Designing a nanobody against a Dabb family protein

The starting design is a nanobody that sits against a Dabb family protein from Bacteroidota. Its first two binding loops, CDR1 and CDR2, rest on a helical surface, while CDR3 reaches into a largely hydrophobic patch between helices and strands.

Target sequence: MKRKQFIASMFIGAAAGSLLNSCVEPKNKSNHMDTSLSKDTIVHSVYFWLKEGITPEEEKDFLNFFAILGKIEGIKELKYGKPAPTTPRPVVDNSFSYLLLVTFHNMEEINVYETHPEHLAAIEKYKKYWTKVEVKDAILM

Starting nanobody: QLQLVESGGGLVQAGGSMRLSCAASRNIVGLFMGWHRQAPGKQRELVAKIAAEWIKYADSVKGRFTISRDNTKNTVYLQMNSLKVEDTAVYYCAAVPIYATEDYWGQGTQVTVSS

All structures and outcomes here are computer predictions, and none has been measured. Numbering is sequential along each chain, with no antibody scheme. Every substitution is in the binder, and each candidate is compared with the current lead, initially the starting design.

1. What does A51L+W54H do? Both original CDR2 residues touch target L120, and W54 also meets target A121 and E124. Result: The candidate ranks far lower, with no reliable pose. Leucine may crowd the helix, or histidine may cover too little of it.

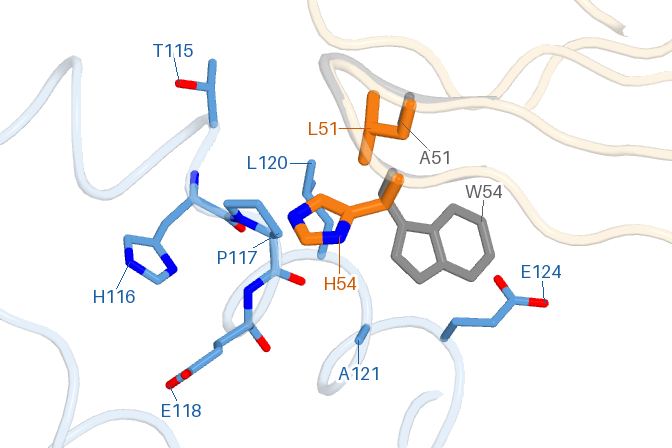
W54H+A51L overlaid on the earlier pose near target L120, A121 and E124, with old side chains gray, new ones orange and target residues blue. Dashes in these pictures mark polar contacts in a single prediction; the discussion ignores those that don't recur across predictions.

2. How does A51W+Y99K+T101I fare? A51 touches target L120, and T101 meets target W130 and T131. Y99 nestles among target F48, F65, I123, W130 and V133 and hydrogen-bonds to H119. Result: It scores far below the current lead and cannot be placed confidently. Burying lysine's charge could be costly, as could the bulk at 51.

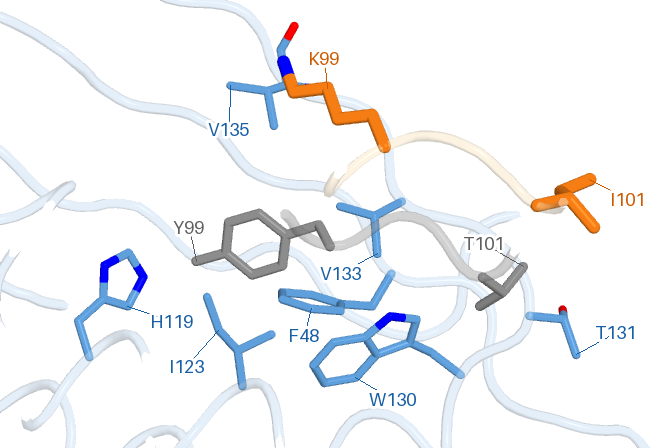
Y99K+T101I overlaid on the earlier pose near target F48, W130 and T131.

3. What about F32H+A52T+I98V? F32 and I98 both lie against target L120 and I123, and A52 against target T115. Result: The predicted effect is strongly negative. No dependable pose emerges, perhaps because the helix loses hydrophobic cover, though no substitution can be singled out.

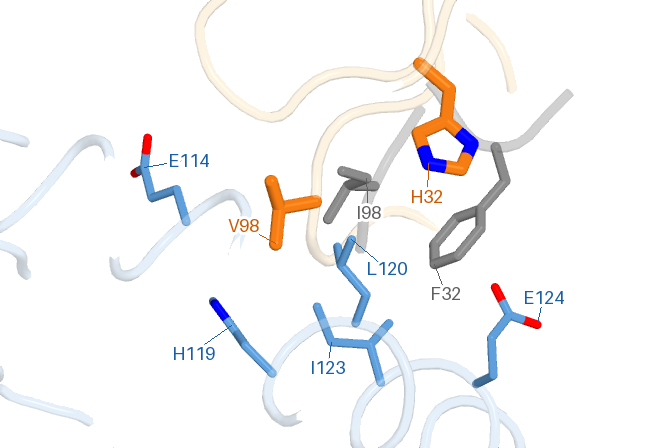
I98V+F32H beside target L120 and I123.

4. What happens with T101V+D103Y in CDR3? T101 touches target W130 and T131, while D103 has no stable contact. Result: This pair is expected to help and becomes the current lead. V101 keeps both contacts and Y103 hydrogen-bonds to target K127, although binder Y99 loses touch with target F65. The gain could come from the new bond or from valine's greasier surface.

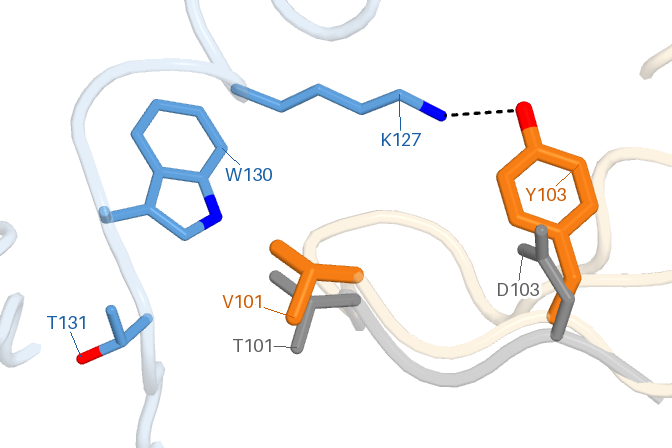
T101V+D103Y with target K127, W130 and T131.

5. Where does V96H+Y99F land? V96 grazes target K127, and Y99 occupies the hydrophobic patch, bonding to target H119. Result: It ranks lower than the current lead. H96 likewise only brushes K127, while F99 loses the H119 bond and picks up target V46 and V135. These mixed changes do not establish a cause.

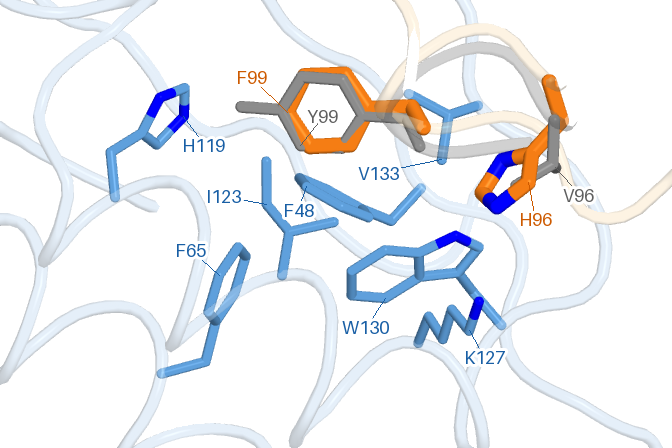
Y99F+V96H with target F48, H119, K127 and W130.

6. What follows from K49N+A52H+W54R? K49 forms a salt bridge with target E124, A52 touches target T115, and W54 covers target L120, A121 and E124. Result: The set is expected to hurt badly, and its placement is uncertain. Losing the salt bridge and a broad aromatic surface together may undo the fit of CDR2.

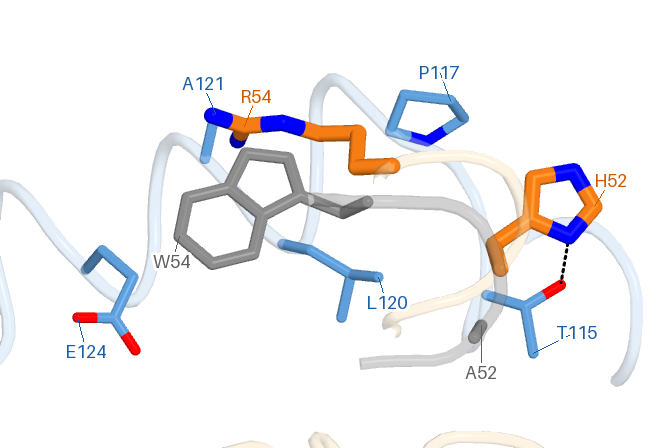
W54R+A52H near target T115, L120 and E124.

7. What does Y99L do alone? The tyrosine contacts target F48, I123, W130 and V133, with a hydrogen bond to H119 and a backbone bond to W130. Result: Leucine scores above tyrosine and is carried forward. It keeps all of these except the H119 bond, which therefore looks dispensable. Binder I98 also loses contact with target I123. A compact aliphatic side chain may fit the patch more comfortably than a ring.

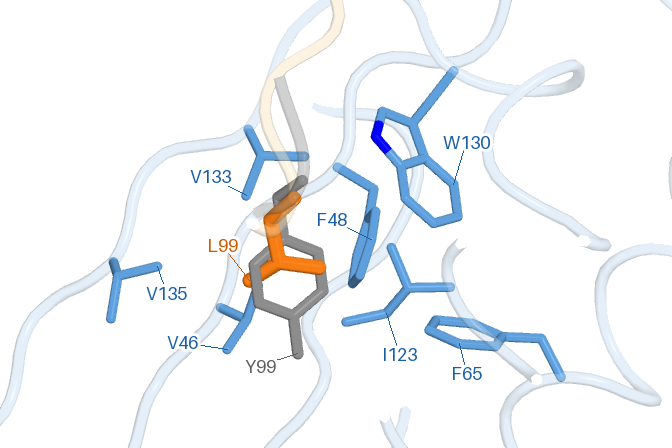
Y99L among target F48, I123, W130 and V133.

8. How about K49H+A51W? K49 pairs with target E124, close to the like charge of K127, and A51 rests on target L120. Result: The candidate scores far below the current lead and has no convincing pose. Mostly neutral histidine is probably a poor salt-bridge partner, and tryptophan may not fit in alanine's space.

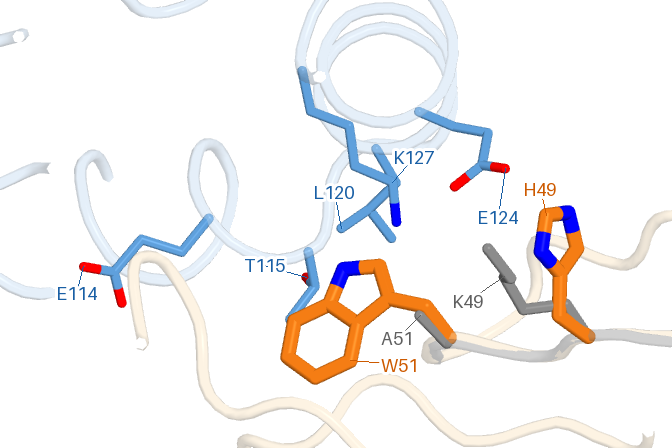
K49H+A51W overlaid on the earlier pose near target L120, E124 and K127.

9. What comes of V29A+G30R in CDR1? Neither original residue contacts the target consistently. Result: The predicted effect is positive, and both join the current lead. A29 just brushes target T115. R30 hydrogen-bonds to target N111, lies against E114 and T115, and forms a salt bridge with E114, suggesting that its long, charged side chain usefully extends the interface.

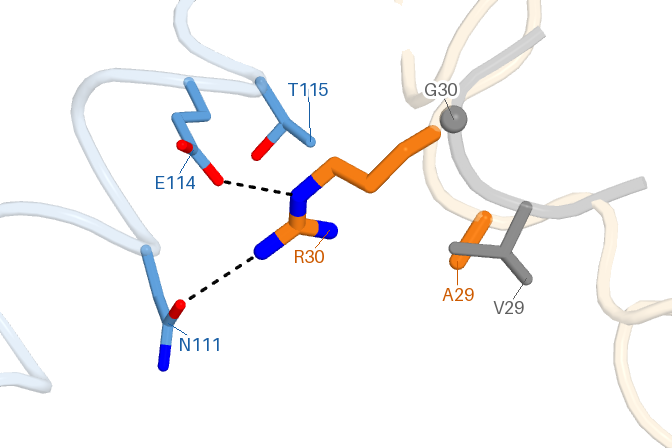
G30R+V29A beside target N111, E114 and T115.

10. How does L99F+A100Q compare? L99 fills the hydrophobic patch, while A100 has no regular partner. Result: It ranks far lower. F99 keeps leucine's contacts, Q100 gains none, and binder R30 loses touch with target T115. The ring may fit less well, but the contacts hardly explain so large a drop.

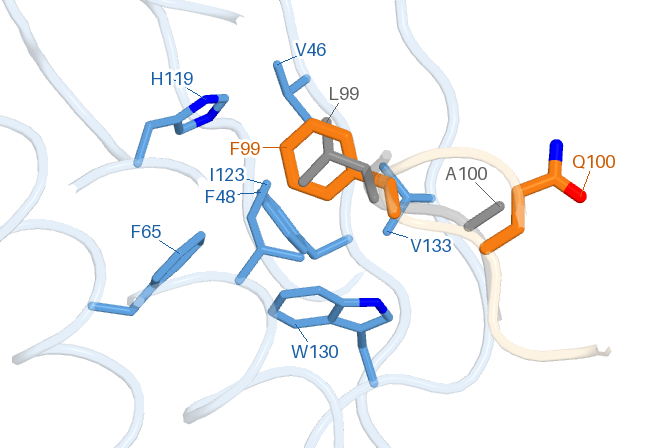
L99F+A100Q with target F48, I123, W130 and V133.

11. What is the effect of R30F+F32A? R30 engages target N111, E114 and T115, and F32 covers target L120 and I123. Result: The pair is expected to hurt severely, with no reliable pose. Removing both a charge pair and hydrophobic packing probably leaves CDR1 with little grip.

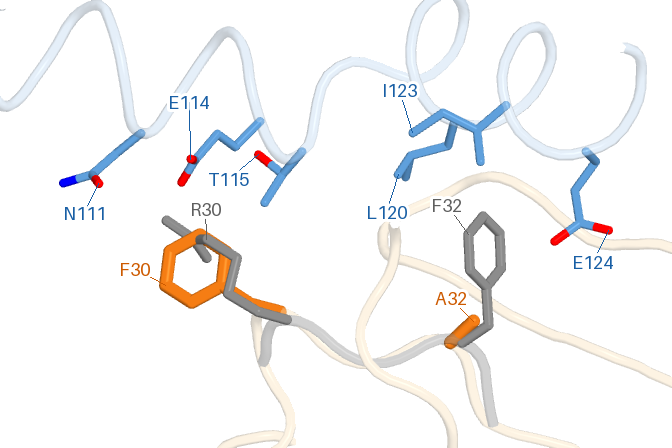
R30F+F32A near target N111, E114, L120 and I123.

12. What does E102D change? E102 makes no lasting contact with the target. Result: The candidate ranks about level, so the current lead stays. Aspartate also finds no partner, and keeping the same charge presumably disturbs little.

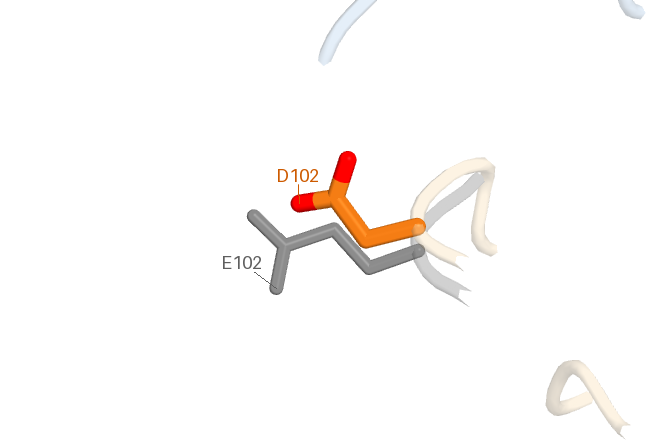
E102D, with no target residue close enough to draw.

13. What happens with R30S? The arginine reaches target N111, E114 and T115. Result: Serine scores below it and holds none of those contacts. Because A29 remains, this single substitution supports a contribution from arginine itself, probably through reach and charge.

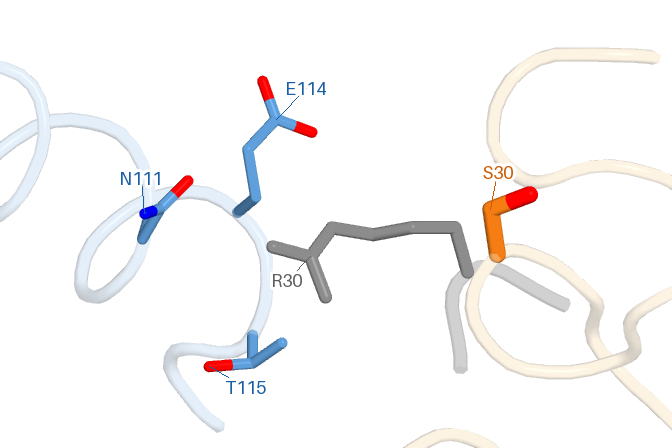
R30S beside target N111, E114 and T115.

14. How does I98V+A100F+V101H perform? I98 touches target L120, A100 has no steady partner, and V101 meets target W130 and T131. Result: The predicted effect is strongly negative, despite added contacts. V98 reaches target I123, F100 meets target V133, and both F100 and H101 hydrogen-bond with target K127. Binder Y103 loses its own bond to K127, so the loop may have traded away a more favorable arrangement.

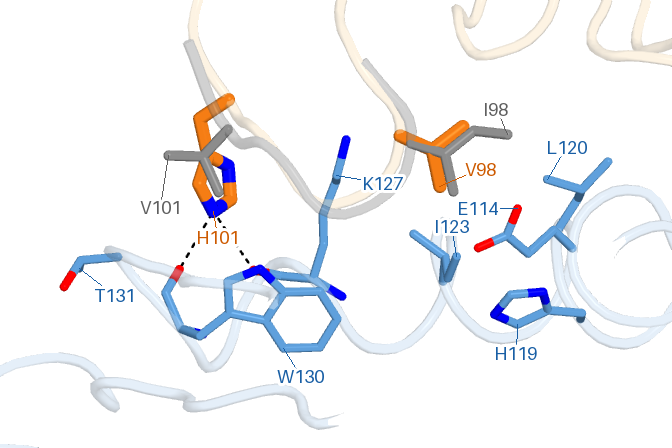
V101H+I98V with target L120, I123, K127 and W130.

15. What about V96H+P97Y+E102D? None of these CDR3 residues touches the target steadily in the current lead. Result: The candidate ranks higher, and all three are kept. H96 now leans on target K127, while Y97 and D102 have no stable contacts. The new packing or a change in loop shape may be responsible, but the credit cannot be divided.

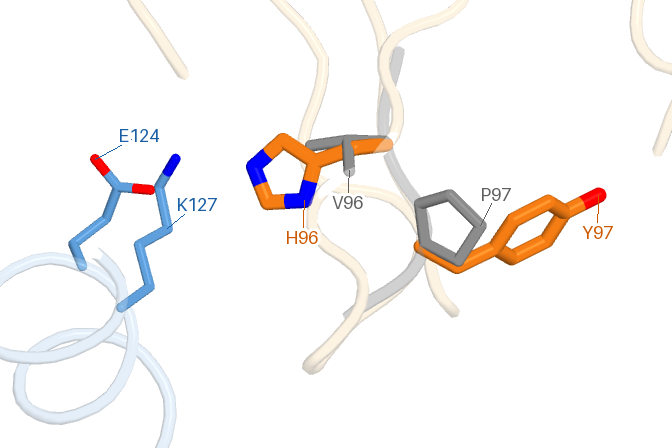
V96H+P97Y near target E124 and K127.

16. Where does R30N+K49Y land? R30 and K49 form salt bridges with target E114 and E124, respectively. Result: It scores far below the current lead, without a trustworthy pose. Both replacements are neutral, so the lost charge pairing is a likely reason.

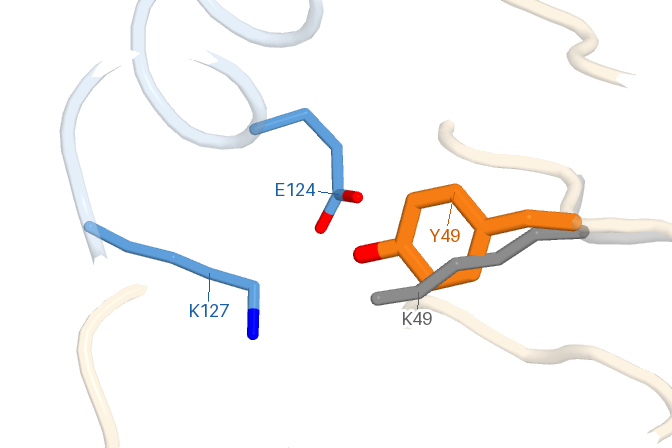
K49Y overlaid on the earlier pose near target E124 and K127.

The best design overall is candidate 15, carrying V29A+G30R+V96H+P97Y+Y99L+T101V+E102D+D103Y. It ranks far higher than the start, and its interface is predicted with confidence.

Final nanobody: QLQLVESGGGLVQAGGSMRLSCAASRNIARLFMGWHRQAPGKQRELVAKIAAEWIKYADSVKGRFTISRDNTKNTVYLQMNSLKVEDTAVYYCAAHYILAVDYYWGQGTQVTVSS

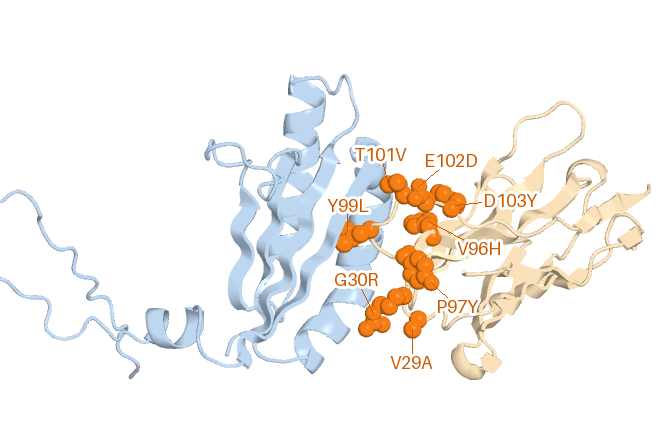
The final complex, with the target pale blue, the binder pale orange and side chains that differ from the start as orange spheres.

Against this target, the predictions favor a hydrophobic center flanked by long, positive side chains: binder R30 for target E114, and binder K49 for target E124. Only R30 has support from a single substitution. Aromatic F32 and W54, small A51 and A52, and aliphatic I98 cover the target's helical surface around L120 and T115, though the evidence for each comes from combined substitutions.

In CDR3, the predictions prefer leucine at 99 for the patch around target F48, I123 and V133. They also favor V101 beside target W130 together with Y103 bonding to target K127, and H96 in the company of Y97 and D102. They disfavor combinations that enlarge 51 or 52, remove the salt bridges or aromatic cover, or put lysine or phenylalanine at 99. Extra contacts alone are no reason to expect tighter binding.